The target is the [ribosomal protein bS18]-alanine N-acetyltransferase of Acidobacteriota: MSKPHRIRPIEPAHIAALIELGRETNLSPWAAHDYLSELKDKNSIMLRLETDENRTIGFIVGRLITCADAVAVDAEIYNIAVSPEHQQEGNGQMLFDEFLRHCRERDVRRIWLEVRVSNEQAIAFYVRNSFAVQQLRKDLYRAPAEDGFLMSRTL

The starting design is an 87-residue minibinder: VSAFLEAVEKYVRESESSGGEDLEGFQKFVEQLAKKASSREEKRLVRYLQYRALTAEEYRDNPEAYNAIVREFLGHLLEYLKKRYGQ

In silico complex, binder last:
Amino acid sequence: MSKPHRIRPIEPAHIAALIELGRETNLSPWAAHDYLSELKDKNSIMLRLETDENRTIGFIVGRLITCADAVAVDAEIYNIAVSPEHQQEGNGQMLFDEFLRHCRERDVRRIWLEVRVSNEQAIAFYVRNSFAVQQLRKDLYRAPAEDGFLMSRTL
Amino acid sequence: VSAFLEAVEKYVRESESSGGEDLEGFQKFVEQLAKKASSREEKRLVRYLQYRALTAEEYRDNPEAYNAIVREFLGHLLEYLKKRYGQ
């Protein structure tokens, strides 16, 4: 029997793998310095999915949005990706469920994200996870230029 | 002192004088505040206010709930900024 995949924190050594996964899954490109900057922020939630051979096959990066100790806390998802070889196996759901657990521990009330309107698979995933479109944002993305949806869910 | 703090203080004072906030007034305030945000922290606070403004739109037909939401987090924001900027 194969061992289950594990969710672990992202560390600087994993950033090259995150960049490659983002490219393979057509995420908006983040450079290494973007990931490093988020790693330094105490409000960031940065998680990787790894095999029993310690290979990174997926990740989720987001953050808490708050003004200091405000009672009403939101969160954002910036990037989520699963290696094409490991899609359709519930791995994206594992990553999202762990991100959601972190959000609930901090009493997050709403999670926000942006997604290309053409990314039908991601949109379907977010809708299954109770996200709804809040706005159409014209020309939100570049290279190529494309509209985006702002989506959110309550917790 | 801080233009960001002064803008928040002015908005709170003026909305209290007029007996509450309206959605268009709050949305306009957030737009103007975004122009004053210069630090990473101030830009993050504006992003938080933008999400709160979108959440408040769900209560457009319930002004009591809308005003309660806006007052709660403006109070937290003002208290935080006064502590950070020493006002």

The site spreads across the target's β-strands, where the nonpolar Trp112 and Leu150 lie among the charged Arg63, Asp74, Glu76 and Arg110. Flanking it are a patch formed by target Ser37, Glu38 and Asp41 and a loop running from target Ile65 through Ala70. The binder lays its third helix over this surface and meets the loop with its fourth.

All structures and outcomes here are computed, and none has been tested by experiment. Each trial edits the incumbent, the best design so far, and residues belong to the binder unless assigned to the target.

Trial 1 makes Arg47→Lys and Glu58→Asp in the third helix. Arg47 lies against target Glu76 in a salt bridge, and Glu58 pairs with target Arg110. The variant is flagged as probably tighter than the starting design in the model, and becomes the incumbent. Lys47 keeps the salt bridge, the shorter Asp58 only grazes target Arg110, and Tyr48 gains a hydrogen bond to target Arg63. The pairing at 58 seems dispensable, although the contacts do not clearly explain the gain.

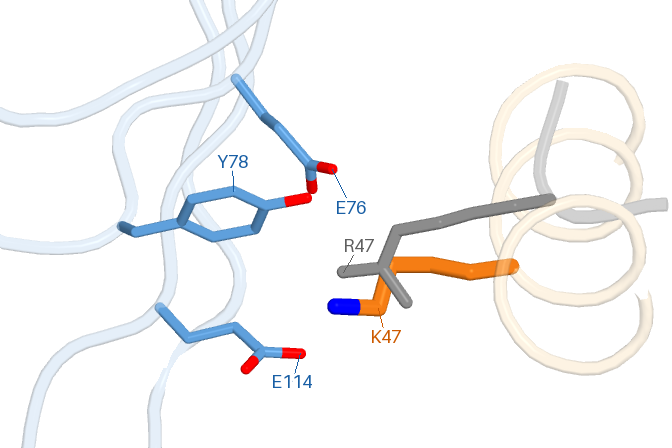
Arg47→Lys beside target Glu76, Tyr78 and Glu114, with the old side chain gray, the new one orange and target residues blue. Dashes in these pictures mark polar contacts in a single prediction; the text goes by what most predictions agree on, which may be fewer bonds.

Trial 2 combines Arg44→Ile, Thr55→Ser and Tyr80→Glu. Arg44 pairs with target Glu38 and Asp41 but presses against the like-charged target Arg63. Thr55 skims target Arg110 and Trp112, and Tyr80, in the fourth helix, rests on target Cys67 and Ala68. The binder bearing these edits is predicted to outperform the incumbent, and all three are carried forward. Ile44 touches target Arg63 without repulsion, Arg40 picks up the salt bridge to target Asp41, and Glu80 hydrogen-bonds to the backbone of target Ala68. Ser55 remains peripheral. Relieved repulsion and the new hydrogen bond are both plausible causes.

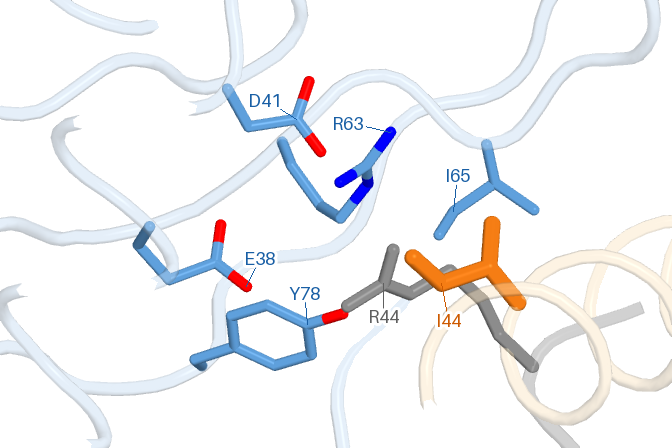
Arg44→Ile with target Glu38, Asp41, Arg63, Ile65 and Tyr78.

Trial 3 pairs Tyr48→Phe with Leu77→Val. Tyr48 lies along target Ile65, Thr66, Cys67 and Ala70, while Leu77 just brushes target Cys67. The computed verdict is an equivalent binder, so the incumbent stays. Both replacements keep their predecessors' contacts, which suggests that the ring at 48 matters more than its hydroxyl.

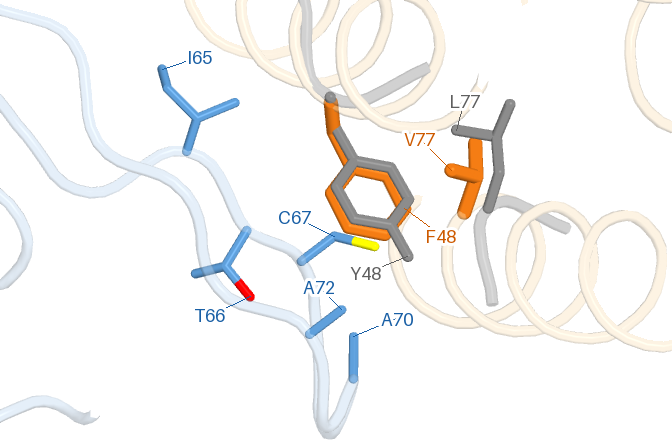
Tyr48→Phe and Leu77→Val with target Ile65, Thr66, Cys67 and Ala70.

Trial 4 makes Glu21→Phe, Tyr48→Phe and His76→Glu. Glu21 sits in a binder loop with no lasting target contact, Tyr48 covers the target loop, and His76 leans on target Ala70. The model marks this as probably a worse binder, and it is set aside. Phe21 finds no partner, and both Phe48 and the binder's new Glu76 lose touch with target Ala70. Since Phe48 was tolerated before, suspicion falls on the other two edits.

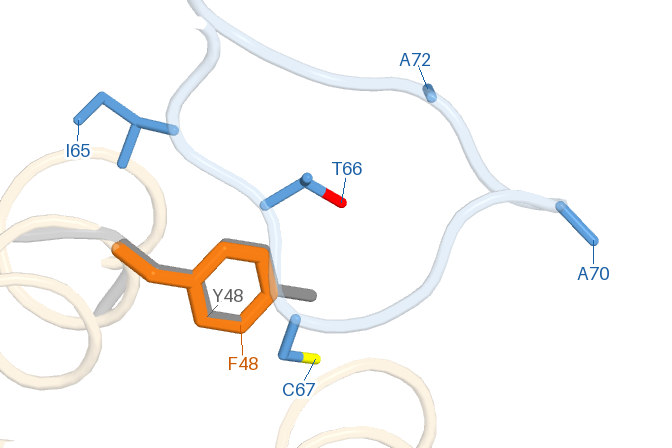
Tyr48→Phe against target Ile65, Thr66, Cys67 and Ala70.

Trial 5 introduces Tyr48→Arg and Glu80→Asp, replacing the ring on the target loop and the side chain bonded to target Ala68. The pair is predicted to weaken affinity greatly and is dropped. The binder shifts on the target. Arg48 keeps its hold only on target Ile65 and brings positive charge near target Arg63, while Asp80 makes no stable contact. Repulsion and a shortened reach probably compound each other.

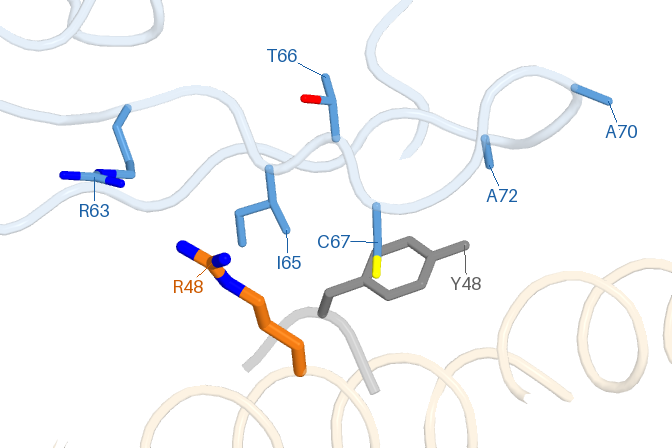
Tyr48→Arg with target Arg63, Ile65, Thr66 and Cys67.

Trial 6 joins Tyr48→Phe to Tyr51→Arg. Tyr48 covers the target loop, while Tyr51, in the middle of the third helix, contacts target Ile65, Trp112 and Leu150 and hydrogen-bonds to target Glu76. With these edits, the target is expected to find a far looser partner, and neither is kept. Arg51 forms a salt bridge with target Glu76 but loses target Ile65, and Phe48 slips off most of the loop. A charge pair apparently cannot replace a ring that fits this partly nonpolar surface.

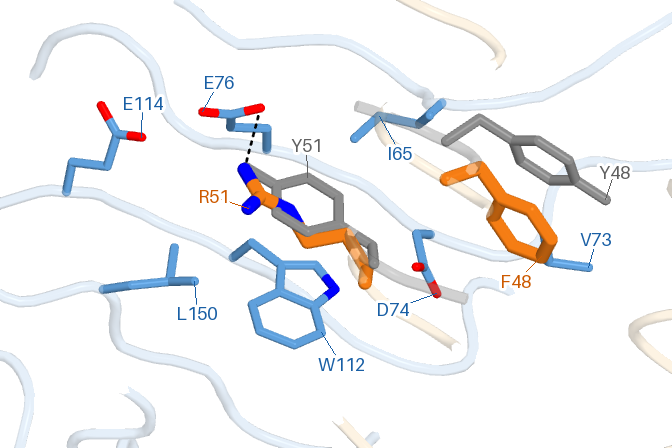
Tyr51→Arg and Tyr48→Phe with target Ile65, Asp74, Glu76, Trp112 and Leu150.

Trial 7 makes Ile44→Tyr and Tyr51→Thr. Ile44 abuts target Arg63, and Tyr51 spans the strands from target Ile65 to Leu150. The prediction flags a binder probably far looser than the incumbent, which stands. The model settles on no reliable binding arrangement, so no new contacts can be read. Crowding at 44 and a gap at 51 are reasonable guesses.

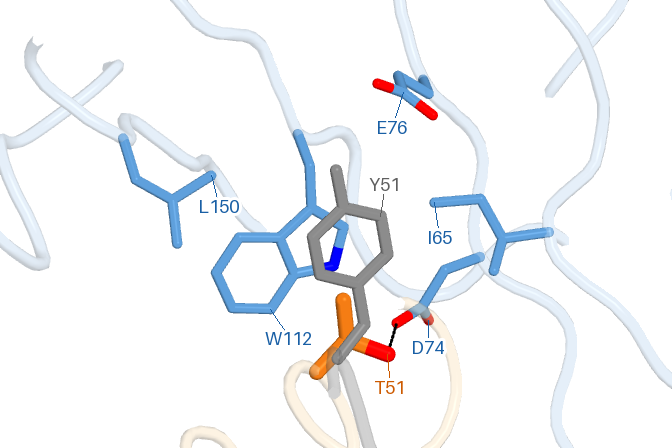
Tyr51→Thr with target Ile65, Asp74, Glu76, Trp112 and Leu150.

Trial 8 tests Gln50→Asp and Arg52→Tyr. Gln50 lightly meets target Arg137. Arg52 touches target Ala72 and pairs with target Asp74, though it also lies near target Arg109. The binder bearing both edits badly underperforms the incumbent in the model and is discarded. Asp50 gains a salt bridge to target Arg137, but Tyr52 merely brushes target Ile65, and Arg40 lets go of target Ser37 and Asp41. The new ion pair seems a poor trade for those lost.

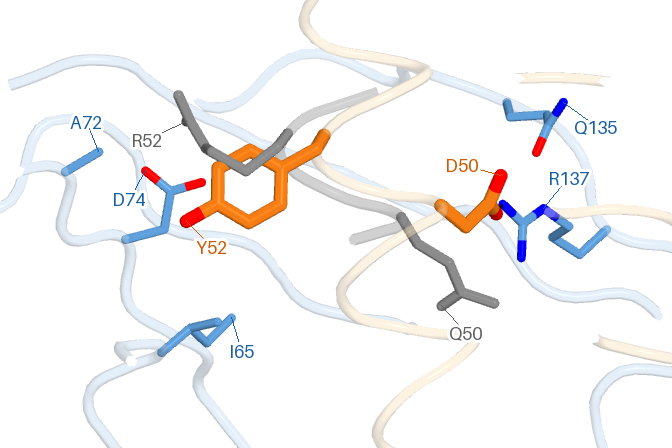
Arg52→Tyr and Gln50→Asp with target Ile65, Ala72, Asp74 and Arg137.

Trial 9 makes Leu45→Ile and Leu54→Met. Leu45 sits against target Cys67, and Leu54 against target Trp112 and Gln135. The predicted verdict is an impaired binder, and both leucines stay. Ile45 scarcely reaches target Cys67, while Met54 keeps target Trp112 and exchanges target Gln135 for Leu150. All these side chains are hydrophobic, so shape is the likelier issue.

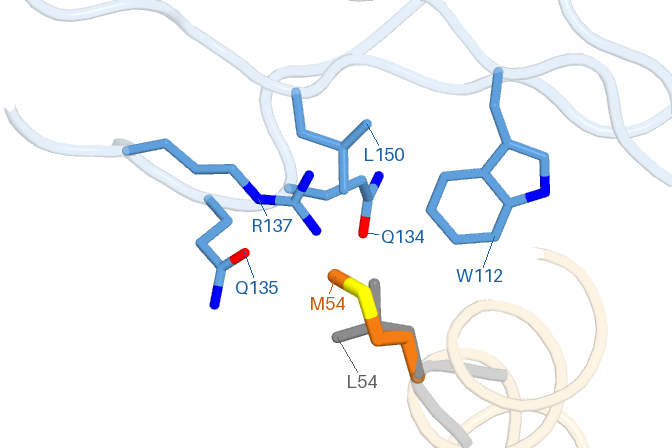
Leu54→Met with target Trp112, Gln135 and Leu150.

Trial 10 combines Gln50→Asp, Leu54→Met and His76→Arg, at positions that meet target Arg137, target Trp112 and Gln135, and target Ala70, respectively. The result is computed as probably a worse binder and is not adopted. Asp50 and Met54 repeat their earlier contacts, Arg76 only skims the target loop, and Glu80 loses its backbone hydrogen bond. A looser grip on the loop may outweigh the added salt bridge.

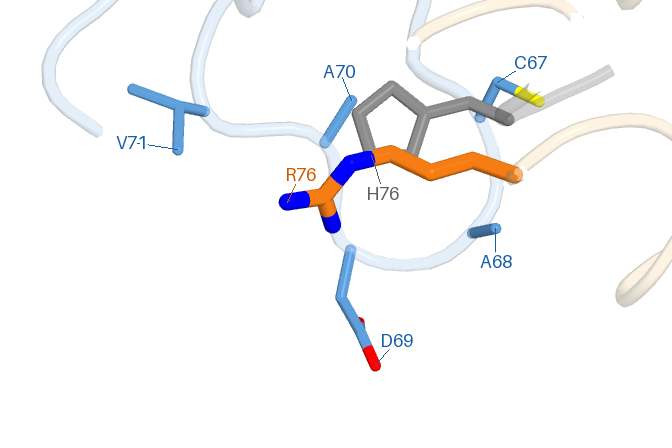
His76→Arg beside the target loop from Cys67 to Val71.

Trial 11 makes Leu45→Phe, Tyr48→Phe and Glu80→Asp, changing three residues that all touch target Cys67. Together they are predicted to weaken affinity severely, and the incumbent remains. Phe48 still lies on the loop, but neither Phe45 nor Asp80 holds the target. Aspartate again looks too short to do the work of glutamate, although Phe45 may share the blame.

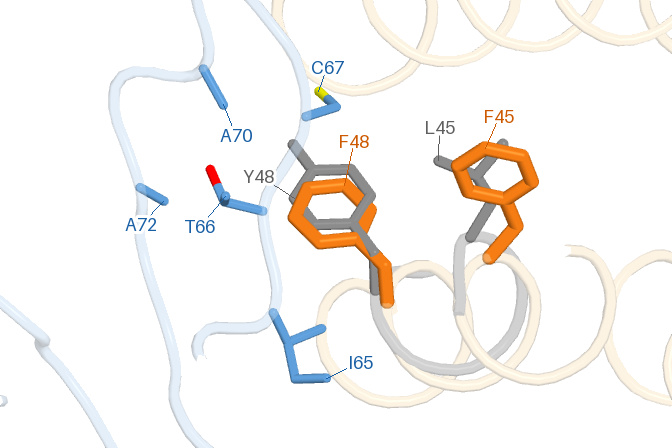
Tyr48→Phe and Leu45→Phe with target Ile65, Thr66, Cys67 and Ala70.

Trial 12 makes Ile69→Leu and Leu77→Val in the fourth helix. Ile69 has no consistent target contact, and Leu77 is at the fringe of target Cys67. Given these edits, the target is expected to find a tighter partner, and the variant becomes the incumbent. Neither position gains a contact, but Tyr51 now also touches target Asp74, while Arg52 leaves target Ala72. The contacts explain little, and the helices may simply settle differently against each other.

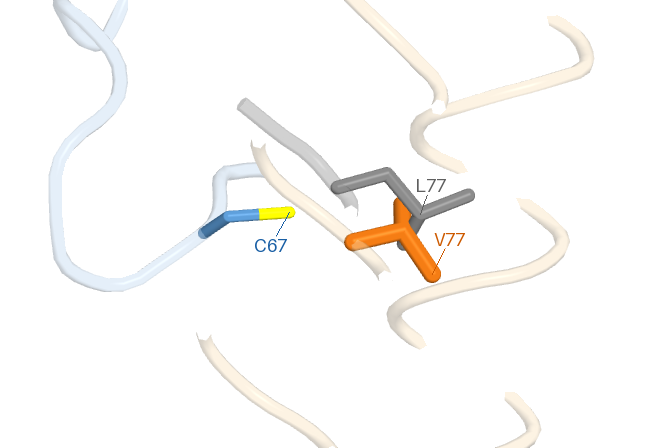
Leu77→Val near target Cys67.

Trial 13 brings together Ile44→Met, Glu79→Ser and Glu80→Tyr. Ile44 meets target Arg63, Glu79 lies near the like-charged target Asp69, and Glu80 bonds to the backbone of target Ala68. The model flags the variant as probably much looser than the incumbent, and it goes no further. Met44 still touches target Arg63, and Ser79 removes the repulsion. The restored Tyr80 reaches target Cys67 without making the hydrogen bond, a plausible but unisolated source of the loss.

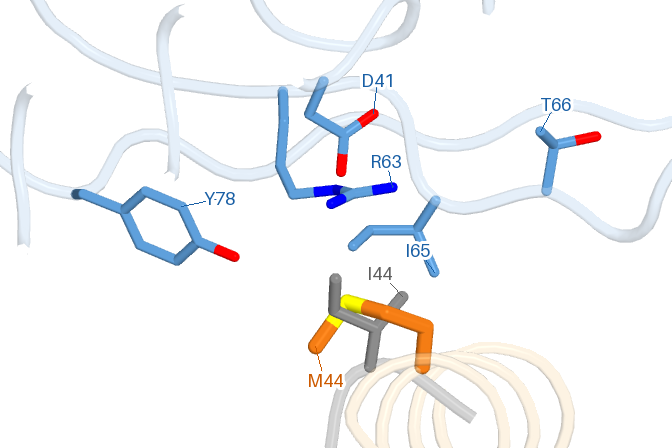
Ile44→Met with target Asp41, Arg63, Ile65 and Tyr78.

Trial 14 pairs Arg40→His with Ser55→Ala. Arg40 lies on target Ser37 and forms salt bridges with target Glu38 and Asp41, despite the nearby target Arg63. Ser55 glances off target Arg110 and Trp112. The binder bearing this pair is predicted to fall far short of the incumbent and is rejected. His40 hydrogen-bonds to target Asp41 and Arg63, and Ala55 loses contact. Shorter and mostly neutral, histidine probably serves the acidic patch poorly.

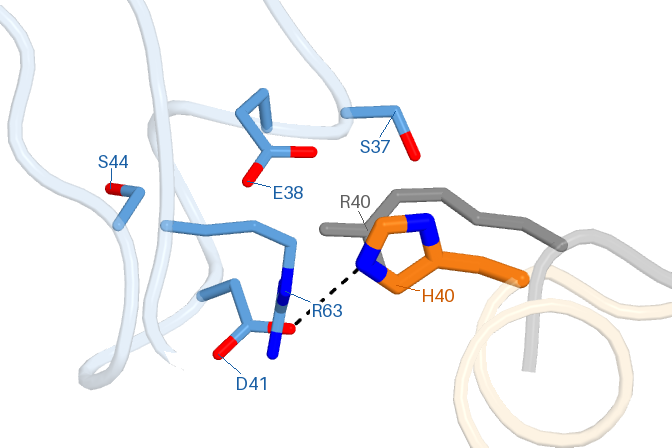
Arg40→His with target Ser37, Glu38, Asp41 and Arg63.

Trial 15 makes Tyr48→Ser, Tyr51→Leu and His76→Tyr. Tyr48 covers the target loop, Tyr51 spans the strands, and His76 touches target Cys67 and Ala70. The modeled verdict is an impaired binder, leaving the incumbent in place. The binder moves, with Ser48 hardly reaching target Ile65 and Tyr76 keeping only target Cys67. Leu51 retains target Asp74 and Trp112 but cannot hydrogen-bond to target Glu76. The smaller side chains at 48 and 51 likely leave too much surface uncovered.

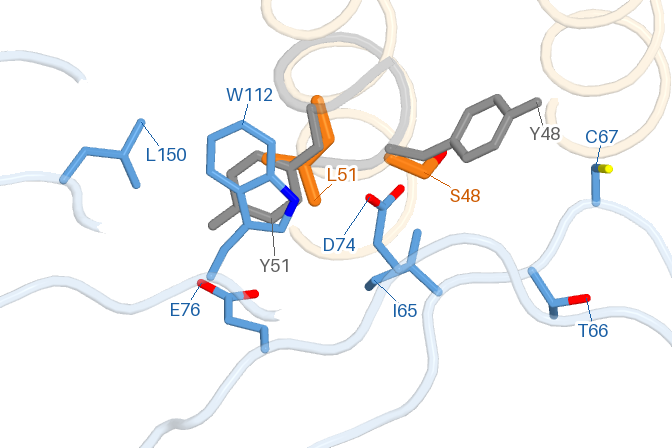
Tyr51→Leu and Tyr48→Ser with target Ile65, Cys67, Asp74, Glu76 and Trp112.

Trial 16 combines Arg40→His with Gln50→Met. Arg40 engages target Glu38 and Asp41, and Gln50 grazes target Arg137. The computation points to a probably much worse binder, which is not retained. Neither new residue keeps hold of the target, and Lys47 loses a salt bridge to target Glu114. A second large loss with His40, beside a different companion edit, strengthens the case for arginine.

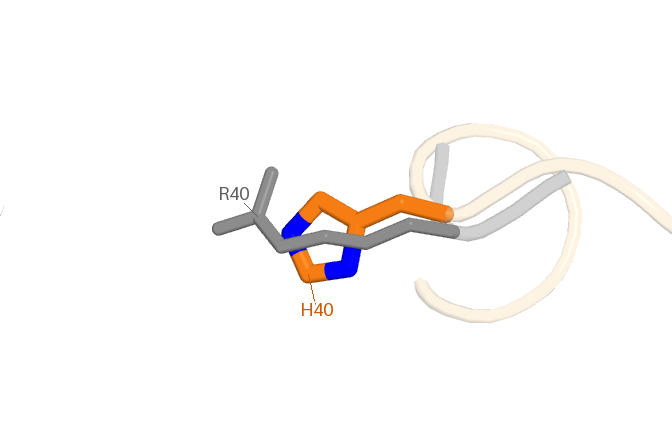
Arg40→His, with the previous binder superimposed on the new pose and no target residue near enough to draw.

Trial 17 makes Leu45→Phe and Glu80→Lys. Both original residues touch target Cys67, and Glu80 also bonds to target Ala68. The edits are predicted to weaken affinity sharply and are left out. Phe45 does reach target Cys67 this time, but Lys80 makes no lasting contact, and His76 moves from target Ala70 to Ala68. Losing the glutamate's hold on the backbone is a likely contributor.

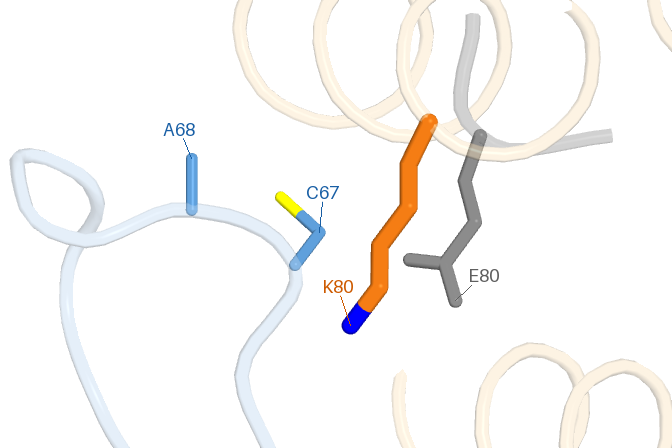
Glu80→Lys near target Cys67 and Ala68.

The best design overall comes from trial 12 and is predicted to bind far better than the start, with a confidently modeled interface. It carries Arg44→Ile, Arg47→Lys, Thr55→Ser, Glu58→Asp, Ile69→Leu, Leu77→Val and Tyr80→Glu.

Its sequence is: VSAFLEAVEKYVRESESSGGEDLEGFQKFVEQLAKKASSREEKILVKYLQYRALSAEDYRDNPEAYNALVREFLGHVLEELKKRYGQ

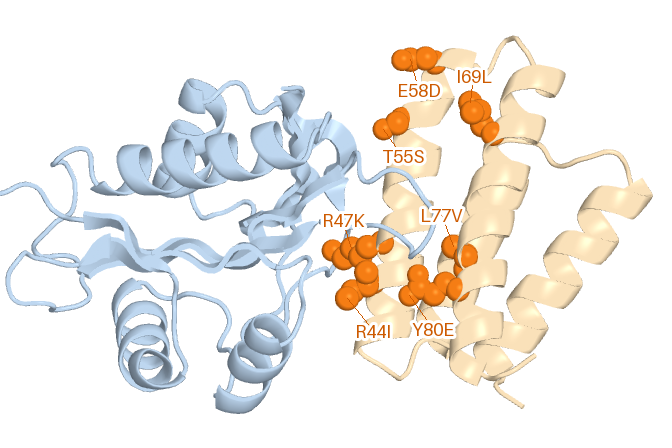
The final complex, with the target pale blue, the binder pale orange and side chains that differ from the start as orange spheres.

Because every trial changes several residues, the preferences of single positions are inferences. The predictions favor a third helix with two aromatic anchors: tyrosine at 51, covering target Ile65, Trp112 and Leu150 while bonding to target Glu76, and tyrosine or phenylalanine at 48 on the target loop. Around them they favor aliphatic side chains, with isoleucine at 44 beside target Arg63, leucine at 45 on target Cys67 and leucine at 54 on target Trp112. Positive charges suit the target's acids, as Arg40 meets target Glu38 and Asp41, Lys47 meets target Glu76 and Glu114, and Arg52 meets target Asp74. In the fourth helix, the preference is for histidine at 76 against the loop and glutamate at 80, long enough to reach the backbone of target Ala68.

The predictions disfavor small or charged replacements for either ring, histidine at 40, and further positive charge near target Arg63 at 44 or 48. They also give no reason to sacrifice these central contacts for salt bridges to target Arg110 or Arg137, which repeatedly appear in designs modeled as weaker.